Mutating a nanobody against a Mesorhizobium DUF6894 protein

The target is a DUF6894 domain-containing protein from an unclassified Mesorhizobium: MARFFFDLTENGNVTEDNEGSELPDTETATDEAVKALTEIARETLPHDGNECELAFIIRDEERPIAEAVIRFELRPL

The starting binder is a nanobody, numbered sequentially along its chain: QVQLQESGGGLVQPGGSLRLSCAASGFILRLHLMSWVRQAPGEGREWVSSIVGETGLQYYADSVKGRFTIARDNVKNTLYLLMDSLKSDDTAVYYCARQGNGGEFDSWGQGTQVTVSS

Modelled complex:
């Protein structure tokens, strides 16, 4: 078990996770970040116009260890 | 072949400045989480700073916040560490490192020595 932190960025605006979560390992932490990011995207992207960038920066207690990113672009035909 | 080559170290007085460079080859630097890590004599390795891949967000250890700046030049495929207001405690070998998928460092340079002494 280790403590991981998930900082959310929305088009460059950062919301820091100051609470953290106890998870077994880095792989679990990255999986949880991707799952959460897809749920945020479902709520956010239909209302945010033609493009959006969402990301989680995953940190342990010392440093950043991973990044998950979703980029969305709606292109008229 | 992945290679990292640090340069720019040297002897400086307290309060001085240095710019370290890390030339990367064999991979696209911007697609990876890149870090500077230092090791003082007789000490373990200490994480200093990271720049996150696509987002470009920058993170710093508390001991260097406000004094050090991590940067990259994606055209030159080169990572930088701009060090200002150097202190004797900053004396160390500085390594450029690439982070792997598990969060561990999977590639290292040979290091460059920084010595802060009057």
């Amino acid at each position: 078990m280790a403590r991981f932190f998930f900082d959310l960025t929305e088009n460059g605006n950062v919301t820091e996770d100051n609470e953290g979560s106890e998870l077994p390992d880095t792989e679990t932490a990255t999986d949880e970040a991707v799952k959460a990011l897809t749920e945020i995207a479902r709520e956010t992207l239909p209302h945010d116009g033609n493009e959006c960038e969402l990301a989680f920066i995953i940190r342990d207690e010392e440093r950043p260890i991973a990044e998950a990113v979703i980029r969305f672009e709606l292109r008229p035909l | 072949q992945v290679q990292l080559q640090e340069s720019g170290g040297g002897l400086v007085q307290p309060g001085g400045s240095l710019r370290l460079s890390c030339a990367a080859s064999g991979f696209i630097l911007r697609l990876h989480l890149m870090s500077w890590v230092r090791q003082a004599p007789g000490e373990g390795r200490e994480w200093v700073s990271s720049i996150v891949g696509e987002t470009g967000l920058q993170y710093y250890a508390d001991s260097v916040k406000g004094r050090f700046t991590i940067a990259r030049d994606n055209v030159k495929n080169t990572l930088y560490l701009l060090m200002d207001s150097l202190k004797s405690d900053d004396t160390a070998v500085y390594y450029c490192a690439r982070q792997g998928n598990g969060g561990e460092f999977d590639s290292w340079g040979q290091g460059t020595q920084v010595t802060v002494s009057s």

Every structure and binding effect described here is a computational prediction, not a measurement.

Does the binder mutation Gln99Trp improve binding to the target? No, it is a predicted regression. Gln99, in CDR3, hydrogen bonds to target Arg63 and to the backbone of target Pro64 and Ile65. With tryptophan there, the nanobody has no reliable placement on the target, perhaps because the ring is too bulky so close to that backbone. The starting design remains the running best.

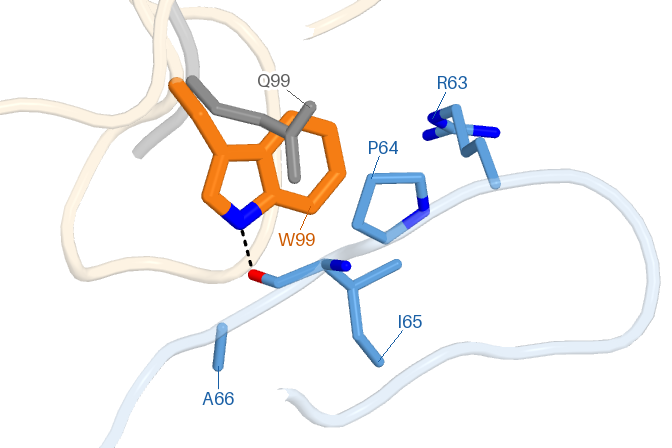
Gln99Trp, with the old side chain gray, the new one orange, and target Arg63, Pro64, Ile65 and Ala66 blue. Dashes in these pictures mark polar contacts in a single prediction; the text goes by what most predictions agree on, which may be fewer bonds.

Would one expect the Glu104Trp mutant to bind less well than the running best? Yes, weaker binding is expected. Glu104 in CDR3 only grazes target Arg63, yet the mutant's bound position is uncertain. So faint a contact explains little, though an acid may suit the arginine's surroundings better than a large ring does.

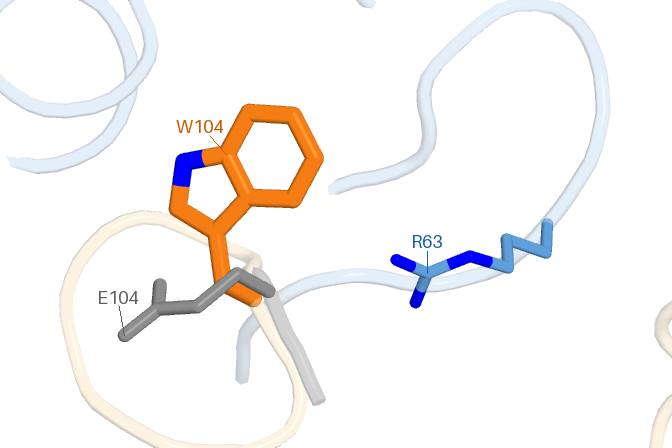
Glu104Trp beside target Arg63.

So if I introduce Glu54Gln, does binding go down? Yes, it is predicted to drop. Glu54 in CDR2 forms a salt bridge with target Arg71 and a backbone hydrogen bond to target Glu67. Glutamine has nearly the same shape but is neutral, and no convincing complex emerges, which suggests that the charge matters.

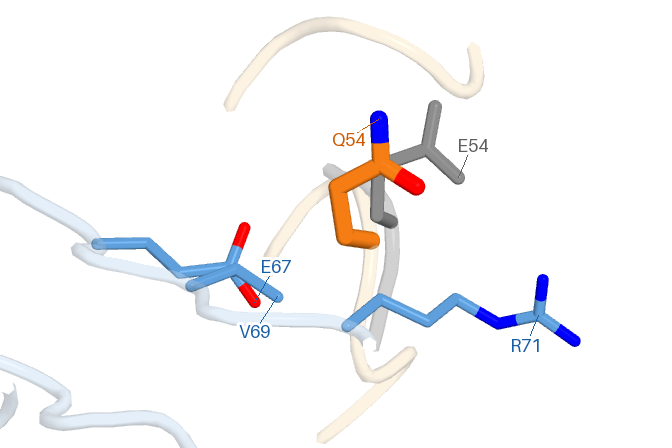
Glu54Gln with target Glu67, Val69 and Arg71.

Would you keep the Tyr59Lys mutant or drop it? Drop it; predicted binding suffers. The binder's Tyr59, in CDR2, hydrogen bonds to target Asp7 and rests against target Ile57, Arg59 and Pro64. The mutant cannot be placed with confidence. Lysine probably fits poorly because it gives up the flat ring and brings a positive charge toward an arginine.

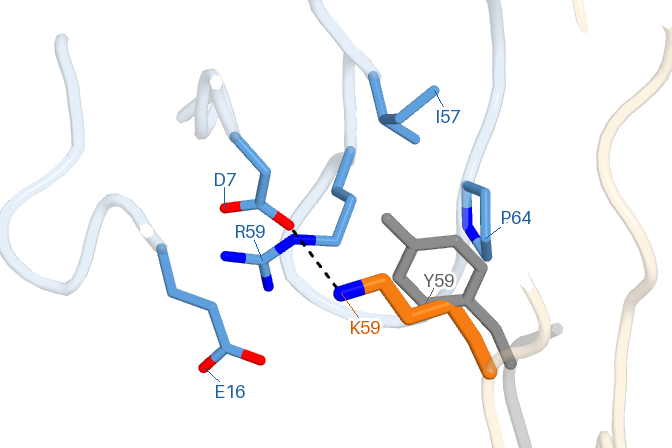
Tyr59Lys among target Asp7, Glu16, Ile57, Arg59 and Pro64.

How would Glu54Ile change the binder's engagement with the target? It weakens the modelled engagement and leaves the binding geometry unresolved. A hydrocarbon side chain at this CDR2 position cannot pair with target Arg71, so, as with glutamine, the missing salt bridge is a likely cause.

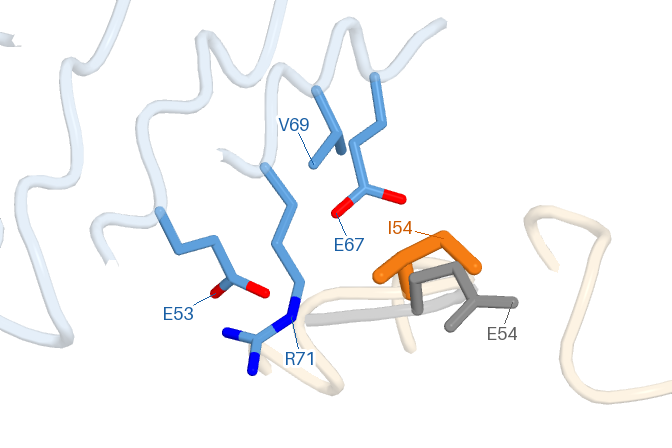
Glu54Ile near target Glu53, Glu67, Val69 and Arg71.

What's Phe105Gln likely to do to binding? Diminish it, the prediction says. Phe105 in CDR3 lies against target Arg63, and an aromatic face is a good partner for arginine's flat, charged tip. Glutamine presumably cannot offer the same support, although the mutant's structure is too uncertain to show its contacts.

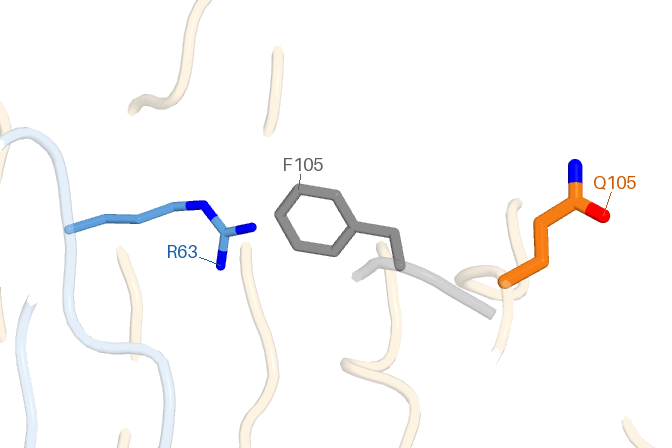
Phe105Gln, laid onto the earlier design's pose, beside target Arg63.

Is the Ser50Trp mutant an improvement? No, computed binding gets worse. The small Ser50 of CDR2 sits against target Pro64, which binder Leu33, Trp47 and Tyr59 also touch. No dependable bound arrangement is found with tryptophan, plausibly because this crowded spot has no room for it.

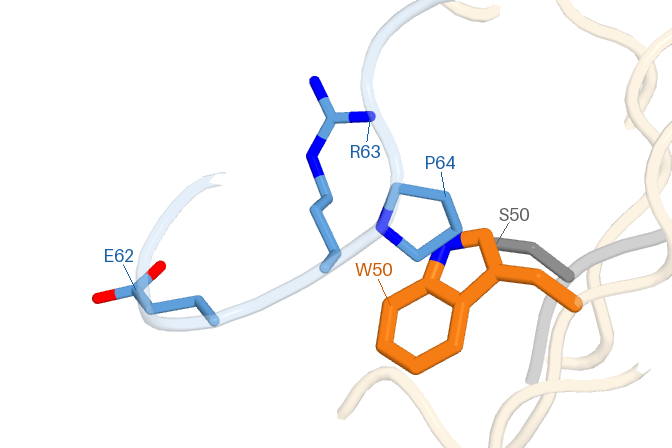
Ser50Trp with target Glu62, Arg63 and Pro64.

Would one anticipate weaker binding from Val52Thr than from the running best? No, the prediction is for better binding. Val52 in CDR2 touches target Ile57 and Glu67. Threonine, similar in size but more polar, keeps only the Ile57 contact, while neighbouring binder Gly53 gains a backbone hydrogen bond to Glu67. The loop may now lie more snugly along the target's strand. This mutant becomes the running best.

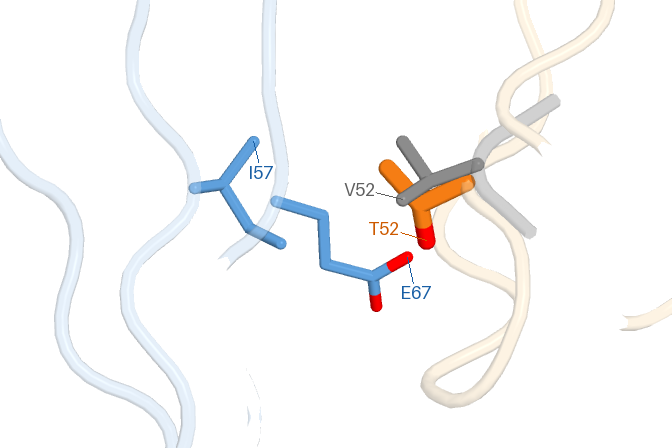
Val52Thr beside target Ile57 and Glu67.

So if I add Gly53His/Tyr59Lys, does binding go down? Yes, predicted binding falls sharply, and no trustworthy complex remains. Both mutations are in CDR2. Histidine replaces the glycine whose backbone bonds to target Glu67, and lysine removes the ring lying against target Ile57, Arg59 and Pro64. Tyr59Lys is already unfavorable alone in the starting design, so the histidine's share is unclear.

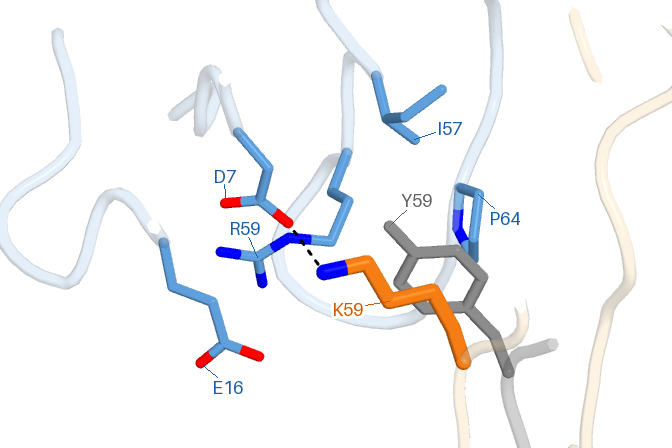
The Tyr59Lys mutation with target Asp7, Glu16, Ile57, Arg59 and Pro64.

Would you keep Tyr59Leu or drop it? Drop it; modelled binding suffers badly. Leucine is hydrophobic and adds no charge, yet this mutant also lacks a clear position on the target. Taken with lysine, that suggests target Ile57, Arg59 and Pro64 favor the breadth and flatness of tyrosine's ring.

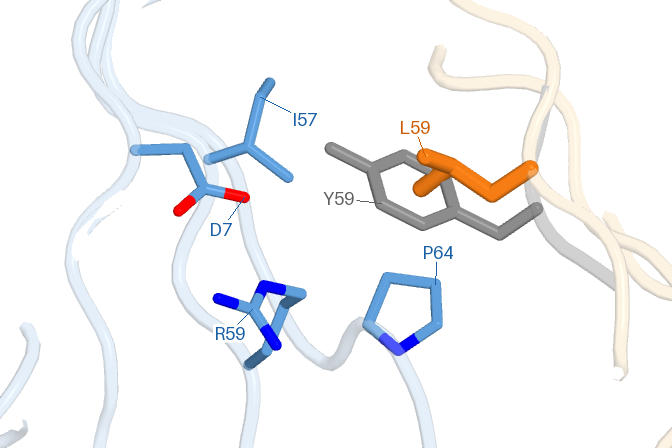
Tyr59Leu among target Asp7, Ile57, Arg59 and Pro64.

How would Glu54Lys change engagement with the target? It is predicted to weaken it. In the running best, binder Glu54 touches target Val69 and pairs with Arg71, though it also lies near the like charge of target Glu53. Lysine retains only the backbone hydrogen bond to target Glu67. Any relief from repulsion seems outweighed by the lost salt bridge and packing.

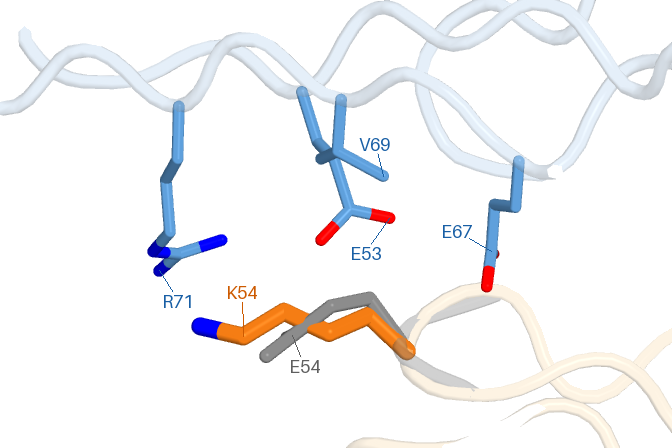
Glu54Lys near target Glu53, Glu67, Val69 and Arg71.

What's Leu33Ile likely to do to binding? It is expected to enhance it. Either side chain at this CDR1 position contacts target Pro64, Ile65 and Ala66. Elsewhere, binder Thr55 gains a contact with target Ile57, and framework Trp47 loses one with Pro64. Isoleucine's branching may fit this nonpolar patch better, but the contacts do not settle the reason. The mutation joins Val52Thr in the running best.

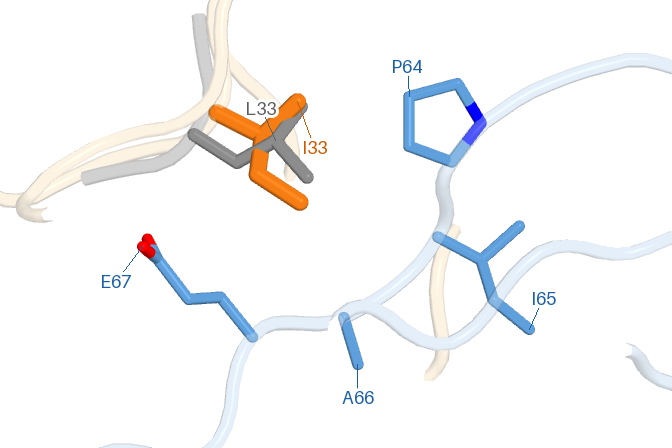
Leu33Ile with target Pro64, Ile65, Ala66 and Glu67.

Does Leu57Trp/Phe105Ile represent an improvement? No, the computed result is a regression. In CDR2, tryptophan keeps leucine's contacts with target Val14 and Ile57 and also reaches Thr9 and Gly12, while binder Glu54 gains packing against target Glu67. In CDR3, isoleucine hardly reaches target Arg63, where phenylalanine made solid contact. That loss may outweigh the added packing, but neither mutation is tested alone.

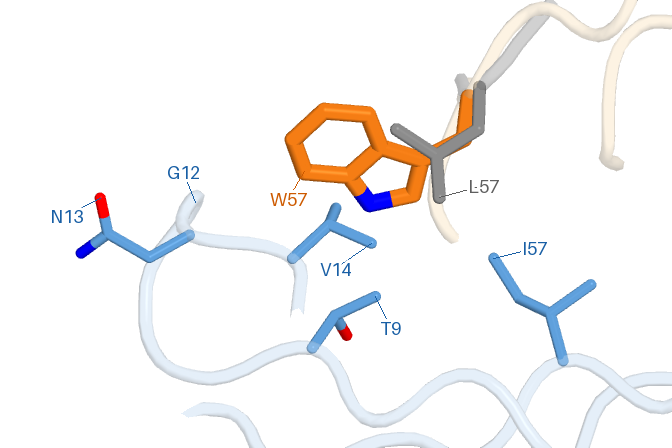
The Leu57Trp mutation with target Thr9, Gly12, Asn13, Val14 and Ile57.

With Ile33 now in the binder, would one expect Glu54Lys to bind less well than the running best? Yes, weaker binding is again expected. The backbone hydrogen bond to target Glu67 survives, but the Val69 contact and Arg71 salt bridge disappear. The repeat strengthens the case for an acid facing that arginine.

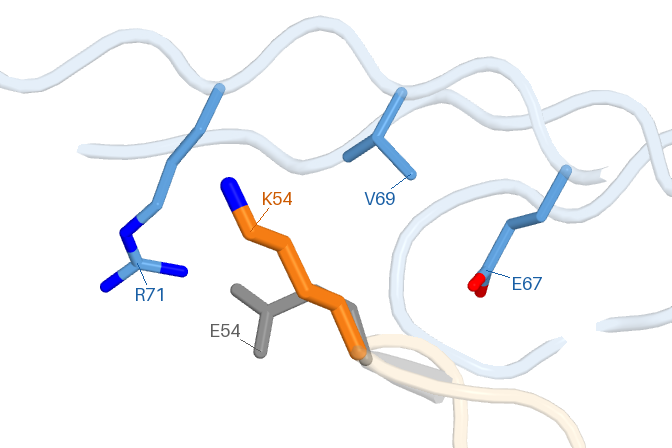
Glu54Lys beside target Glu67, Val69 and Arg71.

So if I introduce Leu57Val/Gln99Val, does binding go down? No, it is predicted to go up. In CDR2, the shorter Val57 still touches target Val14 and Ile57, though binder Thr55 loses its contact with the latter. In CDR3, Val99 trades hydrogen bonds to target Arg63 and the Ile65 backbone for packing against Ile65. A compact nonpolar group may fit where tryptophan seemed too large, but the credit cannot be divided between the mutations. Both are carried forward.

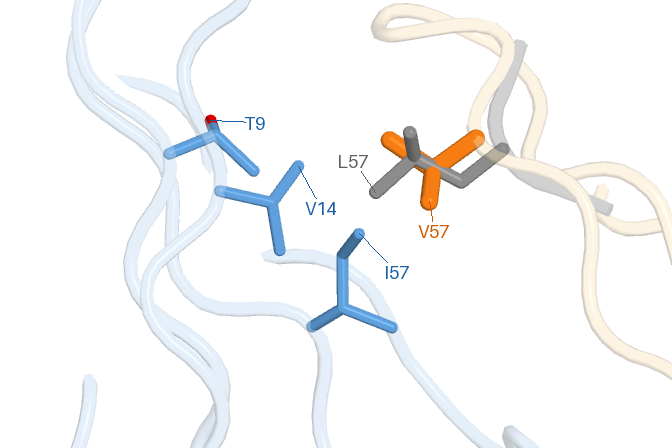
The Leu57Val mutation with target Thr9, Val14 and Ile57.

Would you keep the Gly53Pro/Glu54Val mutant or drop it? Drop it; predicted binding is far worse. In CDR2, proline touches target Glu67 but loses glycine's backbone hydrogen bond, possibly because it has no amide hydrogen to donate. Valine keeps the neighbouring backbone bond to Glu67 and the contact with target Val69, but no longer engages Arg71. A new hydrogen bond from binder Thr52 to Glu67 apparently cannot compensate, and either mutation could be responsible.

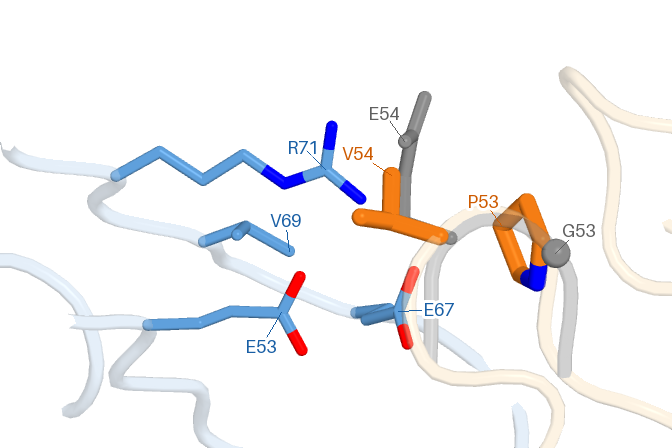
Gly53Pro/Glu54Val near target Glu53, Glu67, Val69 and Arg71.

The best design overall carries Leu33Ile/Val52Thr/Leu57Val/Gln99Val. It has a confidently modelled interface and is predicted to bind far better than the starting nanobody.

Its sequence is: QVQLQESGGGLVQPGGSLRLSCAASGFILRLHIMSWVRQAPGEGREWVSSITGETGVQYYADSVKGRFTIARDNVKNTLYLLMDSLKSDDTAVYYCARVGNGGEFDSWGQGTQVTVSS

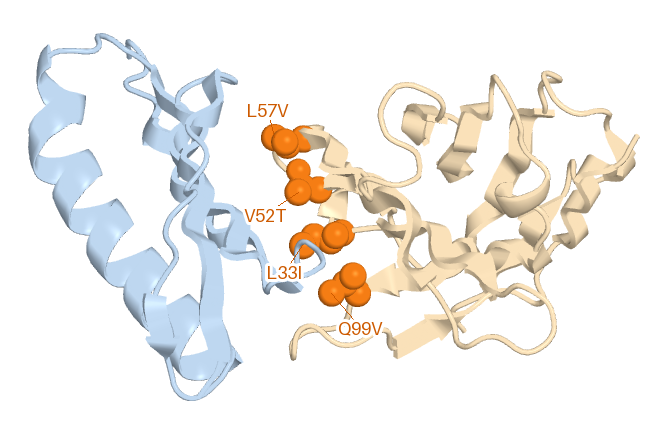
The whole final complex, with the target pale blue, the binder pale orange and the side chains that differ from the start as orange spheres.

Against this target, the predictions favor a binder whose CDR2 lies along the strand carrying target Glu67, making backbone hydrogen bonds from Gly53, Glu54 and Thr55. They favor threonine over valine at binder position 52, and an acid at position 54 to pair with target Arg71. They also favor aromatic rings at binder Tyr59, against target Ile57, Arg59 and Pro64, and at binder Phe105, against target Arg63.

Around those anchors, modest side chains fare best: Ser50 beside target Pro64, Ile33 on the target's stretch from Pro64 to Ala66, and, as a pair, Val57 on target Val14 and Ile57 with Val99 on target Ile65. The predictions argue against tryptophan at binder positions 50, 99 and 104, against neutralizing or reversing the charge of Glu54, and against removing either aromatic anchor. Keeping binder Gly53 also looks prudent, though it is only ever replaced alongside another mutation.